# Shaping a minibinder's interface with LolA

The target is the outer membrane lipoprotein carrier protein LolA, from Gammaproteobacteria.

Target sequence: MKWIVLFSLCFSIFGDSLKIFKSPLNFNSSITINNERGLVSSGDIFYRNGNFIYSLKLPSDQIIASDKKNIYVQDNDFNQVMIYKNDNSFFLQDLLNNAYKTENFPCPDNCFKIKPDDNSSFKEALISRKDQSIDWIRVLDVKDERILIKFENFKVESSNITYVIPNNYEIINND

Starting minibinder: RERKRRRRQRYAKEIIKEIKKAQRALAASGDDNDEDKGIILLFFYLFYMHKYWQKVLEEEAKE

The two are predicted to dock like this:
Amino acid sequence: MKWIVLFSLCFSIFGDSLKIFKSPLNFNSSITINNERGLVSSGDIFYRNGNFIYSLKLPSDQIIASDKKNIYVQDNDFNQVMIYKNDNSFFLQDLLNNAYKTENFPCPDNCFKIKPDDNSSFKEALISRKDQSIDWIRVLDVKDERILIKFENFKVESSNITYVIPNNYEIINND
Amino acid sequence: RERKRRRRQRYAKEIIKEIKKAQRALAASGDDNDEDKGIILLFFYLFYMHKYWQKVLEEEAKE
């Protein structure tokens, strides 16, 4: 009986991982980014379980997108798309050591913290969520600037998205 | 004008390198919650794209 209790305690320790979201998250949202001086950017995100299109409106009309194959940085000022190979294969490569850690944080009761690594450009990042949604991300960068990323008009949406490079844009392929 | 274009390409390359580093670190975590990893990666995209535009605008304001 005694050893069974000890074994059960060991199982509890291994099984205490808290999931932030219970199911795949698919949504559309408006995003604003403010620093201590005010609004610095705004745009719309279309997110589908790791793939996304982010359409930036301010400070300029731009797009960043990611699919399973590539990352796209569309610069509408110069009619160009920079393409980078996407390492979004974390579903297949969970064998390497983790440099980033998360933990629950009471701010309010639905936050978690991303701890930086040695070379990160931020000191602290907190993500606040509600059930099936994201409210905001607060960042303290390495220069002690406070940045607030707000998700506004958040709507669960599962319809397919596809990024398409605009016709007649220059393609700059970077491996 | 061409100088601006090339400088933006250089800055973008630097920022994407940081995003890929984060992506590889998340892939190595051993945590099975791919939904959480996706949102954490989205944070890195939003934050580093913010840093990218901050840098671009600062340099272009000098011109």

All structures and outcomes here come from computational prediction, and none has been confirmed by experiment.

## Helix 1 along the target

The first variant changes binder arginine 8 to methionine and is a much poorer predicted binder than its parent, the starting design. Arg8, in helix 1, forms salt bridges with target Asp75 and Asp77 and rests against Phe78. Met8 only grazes target Gln62, Asp75 and Phe78. Methionine is long and flexible but uncharged, so the likely cost is leaving an acidic patch without its positive partner.

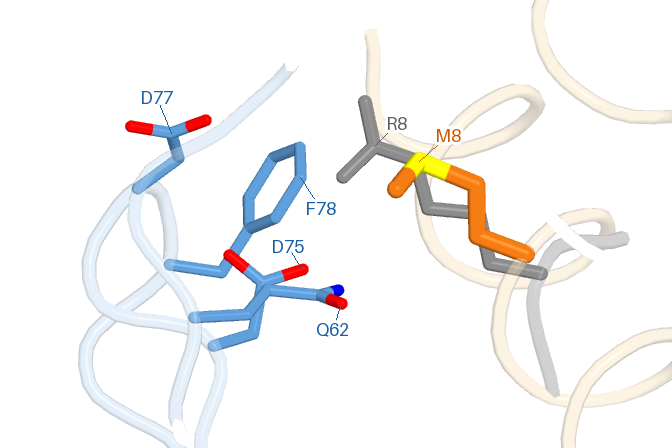
Arginine 8 to methionine near target Asp75, Asp77 and Phe78, with the old side chain in gray, the new one in orange and target residues in blue. Throughout, dashed lines are the polar contacts of just the one model drawn; the text follows the consensus of the predictions, so the two can differ.

Changing isoleucine 15 to methionine, further along helix 1, gives a better predicted binder. Ile15 has no consistent contact with the target, whereas Met15 reaches target Val73. The longer, unbranched side chain seems able to span a gap to this hydrophobic surface. Binder Arg1 also gains a hydrogen bond to the backbone of target Asp77. This variant becomes the parent.

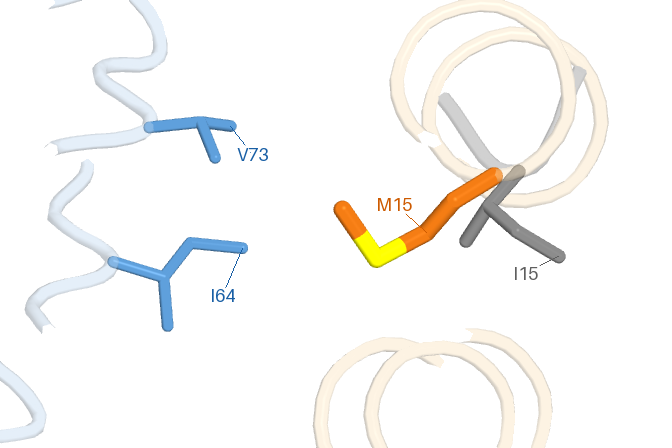
Isoleucine 15 to methionine, with target Ile64 and Val73.

With Met15 in place, arginine 8 to methionine yields a poorer predicted binder. The salt bridges to target Asp75 and Asp77 disappear again, leaving only glancing contact with Asp75 and Phe78. New contacts elsewhere, including a hydrogen bond from binder Tyr52 to target Gln62, apparently do not compensate. The parent keeps Arg8.

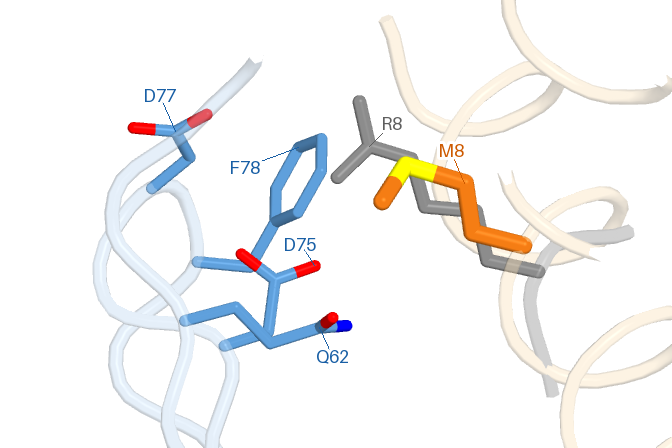
Arginine 8 to methionine, with target Gln62, Asp75, Asp77 and Phe78.

The variant carrying lysine 20 to valine is a poorer predicted binder than the parent. From helix 1, Lys20 donates a hydrogen bond to the backbone of target Lys85 and forms a salt bridge with Asp175. Val20 merely brushes target Asp87. A short hydrocarbon side chain can make neither polar interaction, which probably explains the loss, and Lys20 stays.

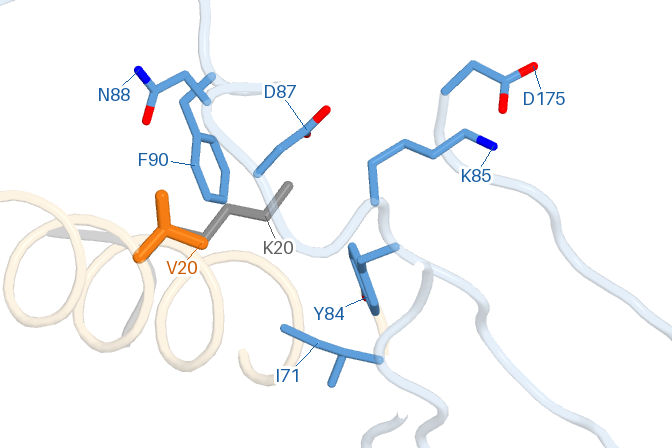
Lysine 20 to valine, with target Lys85, Asp87 and Asp175 among the residues drawn.

## Helix 2 and the target's strands

Two substitutions in helix 2, methionine 49 to phenylalanine and histidine 50 to phenylalanine, together make a better predicted binder. Phe49 keeps the methionine's contacts with target Tyr54 and Ile64 and adds Leu56. Phe50 keeps the histidine's contacts with target Ile33 and Val40 and adds Ser41. Broad nonpolar rings plausibly cover these largely hydrophobic strands more fully, although some packing is lost elsewhere. Neither substitution can be credited alone, and both pass into the new parent.

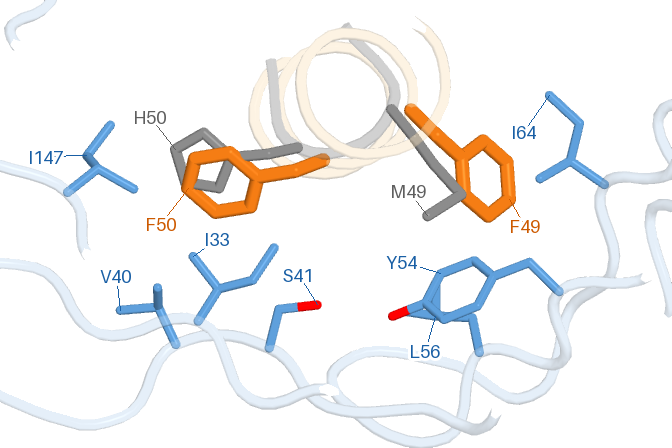
Methionine 49 and histidine 50 each to phenylalanine, with target Ile33, Val40, Ser41, Tyr54, Leu56 and Ile64.

Phenylalanine 47 to tyrosine, also in helix 2, leaves an equally good predicted binder, or nearly so. Either ring lies against target Phe122 and Val139, and Tyr47 hydrogen bonds to the backbone of target Ser121, a residue the phenylalanine simply leans on. Meanwhile, binder Lys51 loses its salt bridge to target Asp141. The site appears to accept a hydroxyl without any net reward, and the parent retains Phe47.

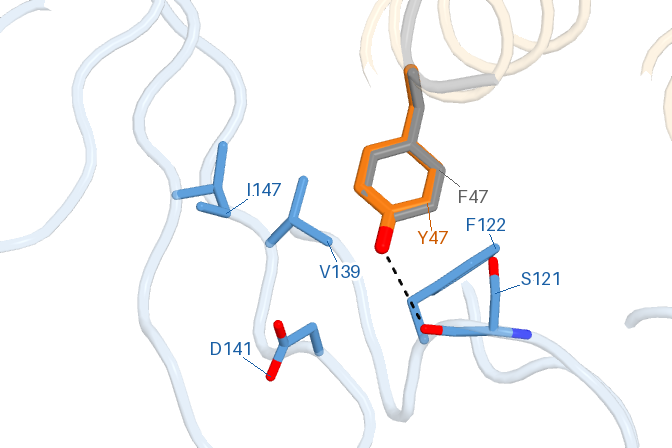
Phenylalanine 47 to tyrosine, with target Ser121, Phe122, Val139 and Asp141.

Combining arginine 5 to methionine with phenylalanine 43 to aspartate produces a much poorer predicted binder. In helix 1, Met5 still touches target Phe78 and Gln80 but lacks the arginine's hydrogen bond to Gln80 and salt bridge to Glu170. In helix 2, Phe43 sits among target Ile114, Phe122, Ala125, Ile137 and Val139, of which Asp43 reaches only Ile137. Placing a small, charged group in a hydrophobic pocket is usually costly, making it the likelier cause, though this pairing cannot separate the effects. Neither substitution is kept.

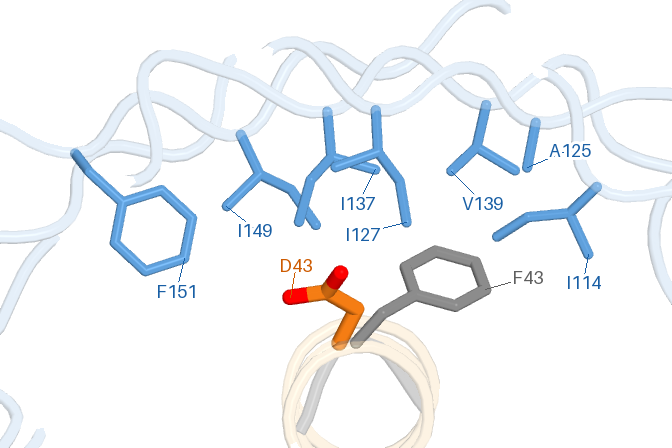
Phenylalanine 43 to aspartate, with target Ile114, Ala125, Ile137 and Val139 among the residues drawn.

## Hydrophobic contacts across both helices

A variant with isoleucine 16 to valine and aspartate 32 to glutamate is a comparable predicted binder to the parent. Val16, in helix 1, meets target Ile71 and Tyr84 just as the isoleucine does. Position 32 lies in the loop between the helices and makes no lasting target contact with either acidic residue. Both substitutions preserve the local chemistry, which fits the outcome, and the parent is unchanged.

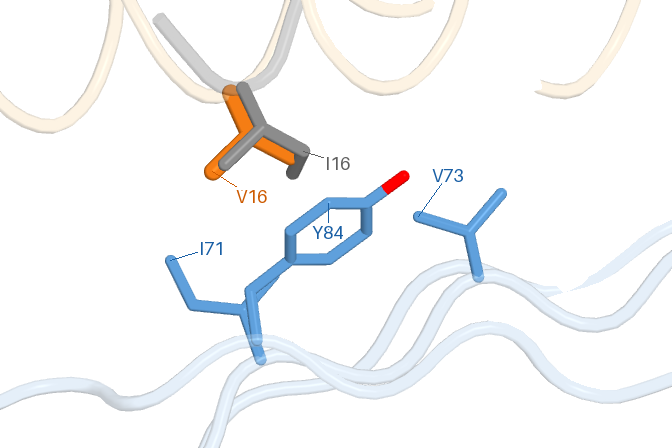
Isoleucine 16 to valine, with target Ile71, Val73 and Tyr84.

After lysine 21 to tyrosine in helix 1, the design is neither a better nor a poorer predicted binder. Lys21 skims target Tyr100 and Asn119, while Tyr21 settles against Ala99 and Tyr100. Elsewhere, binder Arg5 loses its packing against target Gln80. A new contact does not guarantee a gain, and this substitution is not carried forward.

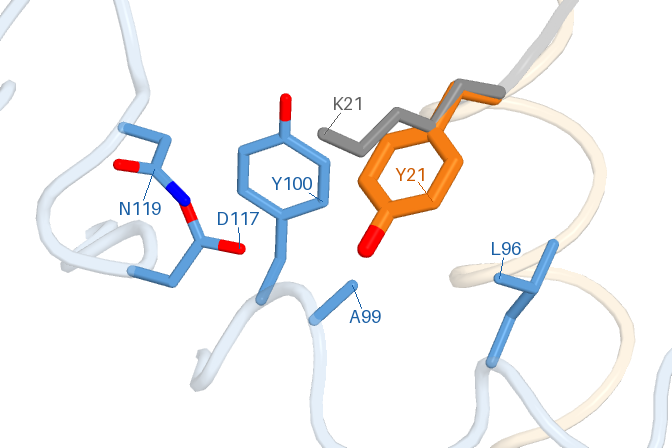
Lysine 21 to tyrosine, with target Ala99, Tyr100 and Asn119.

A much poorer predicted binder results from tyrosine 45 to serine together with tyrosine 48 to aspartate, both in helix 2. Tyr45 covers target Phe52, Ile64 and Ile71, but Ser45 retains only Phe52. Tyr48 rests on target Ser121 and hydrogen bonds to its backbone and to Ser120, whereas Asp48 hardly reaches Ser121. The shorter side chains give up both hydrophobic coverage and polar contacts, and either loss could be responsible. The parent keeps both tyrosines.

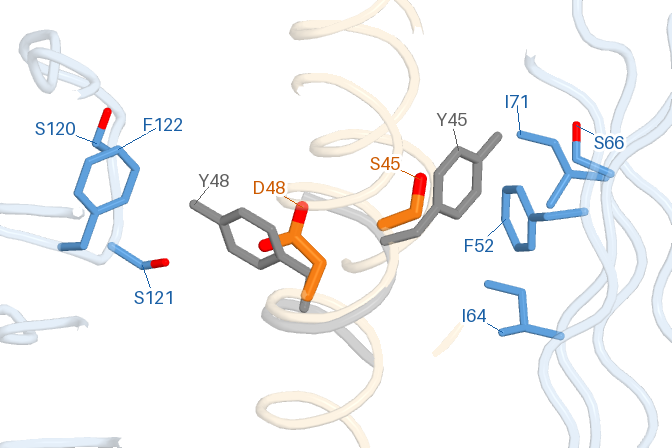
Tyrosine 45 to serine and tyrosine 48 to aspartate, with target Phe52, Ile64, Ile71, Ser120 and Ser121.

## The amino-terminal end and the region around the loop

Lysine 4 to tryptophan, near the start of helix 1, gives about as good a predicted binder as the parent. Both side chains lie against target Phe78, so the large ring finds no new partner. Binder Arg1 also loses its contacts with target Asp77 and Phe78, which may offset any benefit of aromatic packing. Lys4 remains.

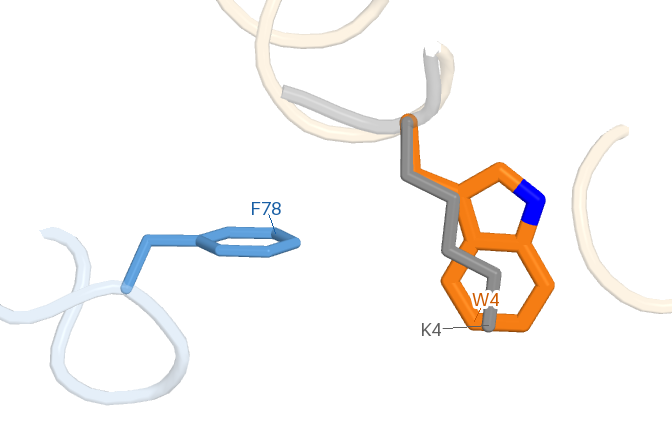
Lysine 4 to tryptophan, beside target Phe78.

The neighboring substitution, arginine 5 to glutamine, also makes a similar predicted binder. Gln5 stays against target Phe78 but gives up the hydrogen bond to Gln80 and the salt bridge to Glu170. These interactions therefore seem dispensable, unlike those of binder Arg8. That strengthens the suspicion that Asp43 drove the earlier paired loss, although glutamine is not methionine. The parent keeps Arg5.

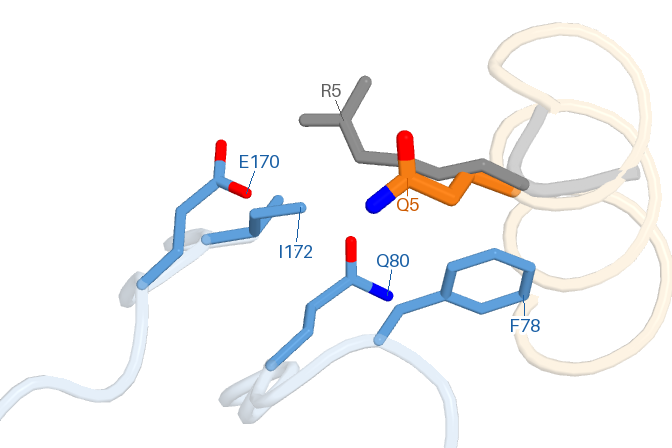
Arginine 5 to glutamine, with target Phe78, Gln80 and Glu170.

With glutamate 35 to histidine, at the start of helix 2, the variant is no better or poorer a predicted binder. Each side chain contacts Ser23 and Pro24 in a target loop. Glu35 has no salt bridge to lose, which may be why its charge matters little. The substitution is not adopted.

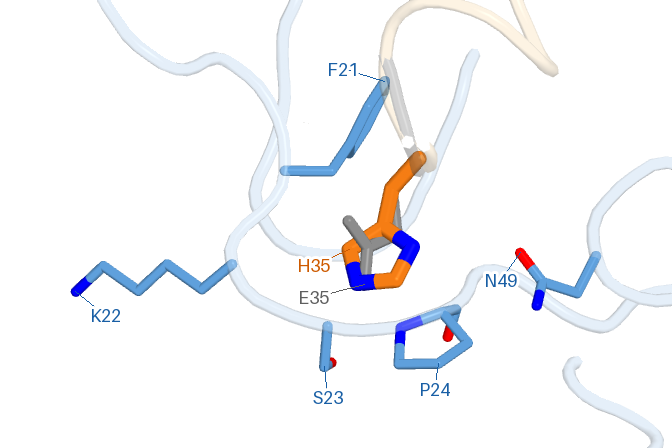
Glutamate 35 to histidine, with target Ser23 and Pro24 among the residues drawn.

Pairing arginine 8 to methionine with asparagine 33 to isoleucine makes a much poorer predicted binder. Met8 again forfeits the salt bridges to target Asp75 and Asp77. In the binder's loop, Asn33 touches target Lys19, while the isoleucine finds no stable partner. The substitution at position 8 is unfavorable on its own in earlier parents and could account for this result, so the effect of the loop substitution remains unknown. Both are discarded.

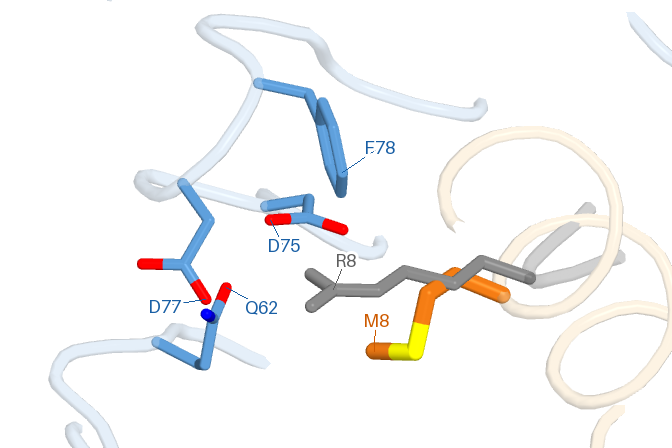
Arginine 8 to methionine, with target Gln62, Asp75, Asp77 and Phe78.

## The central stretch of helix 2

The variant with leucine 42 to tyrosine and phenylalanine 49 to tryptophan is a much poorer predicted binder. Leu42 nestles against target Tyr47, Phe52 and Phe151. Tyr42 keeps Phe151 but trades the others for target Phe27, Ile45 and Ile134. Trp49 retains the phenylalanine's partners and extends to target Gln62, Ile63 and Val73.

The added contacts do not explain the drop. One possibility is that the extra bulk displaces the helix, since the backbone of binder Gly38 loses its hydrogen bond to target Tyr47. Either substitution could be at fault, and the parent takes neither.

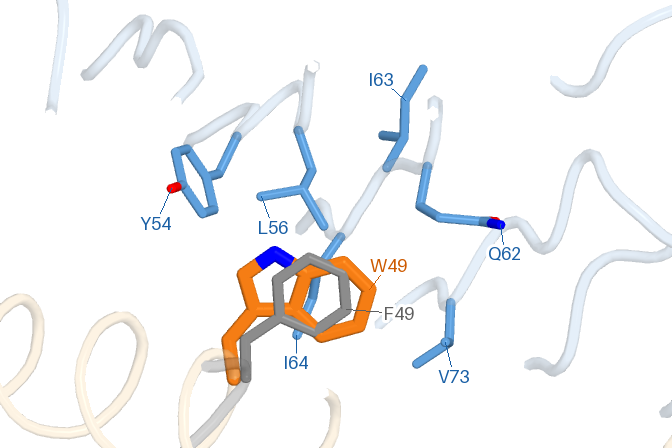
Phenylalanine 49 to tryptophan, with target Tyr54, Leu56, Gln62, Ile63, Ile64 and Val73.

Lysine 51 to methionine gives an essentially equivalent predicted binder. Lys51 forms a salt bridge with target Asp141, while Met51 lies against target Ser121 instead. Either the new packing compensates or the salt bridge contributes little, and the parent stays as it is.

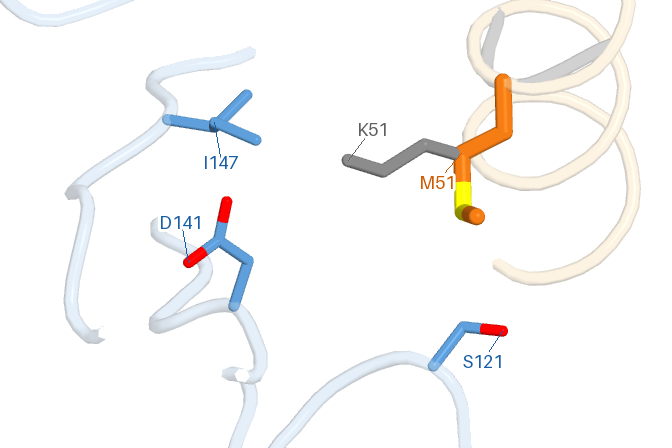
Lysine 51 to methionine, with target Ser121, Asp141 and Ile147.

## What the predictions favor against LolA

The best design carries isoleucine 15 to methionine, methionine 49 to phenylalanine and histidine 50 to phenylalanine. It is a better predicted binder than the starting design, and its interface is modelled with confidence.

Final sequence: RERKRRRRQRYAKEMIKEIKKAQRALAASGDDNDEDKGIILLFFYLFYFFKYWQKVLEEEAKE

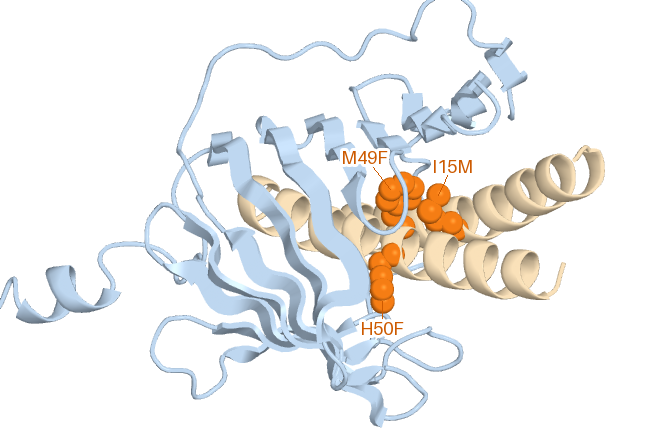
The final complex, with the target in pale blue, the binder in pale orange and the side chains that differ from the start as orange spheres.

On helix 1, the predictions favor long, positively charged side chains at two positions: Arg8 facing target Asp75 and Asp77, and Lys20 reaching target Asp175 and the Lys85 backbone. Between them, they favor a flexible hydrophobic methionine at position 15, which contacts target Ile64 in the final design.

On helix 2, they favor nonpolar and aromatic side chains that fit the target's strands. Phe49 and Phe50 help as a pair, and position 47 accepts phenylalanine or tyrosine. Leu42, Phe43, Tyr45 and Tyr48 also appear worth keeping, though each is tested only alongside another substitution. Binder positions 4, 5, 16, 21, 32, 35 and 51 tolerate the replacements tried, so even a modelled salt bridge can be expendable.

The predictions argue against nonpolar replacements at positions 8 and 20, against small polar or acidic residues in place of helix 2's rings, and against enlarging positions 42 and 49 together.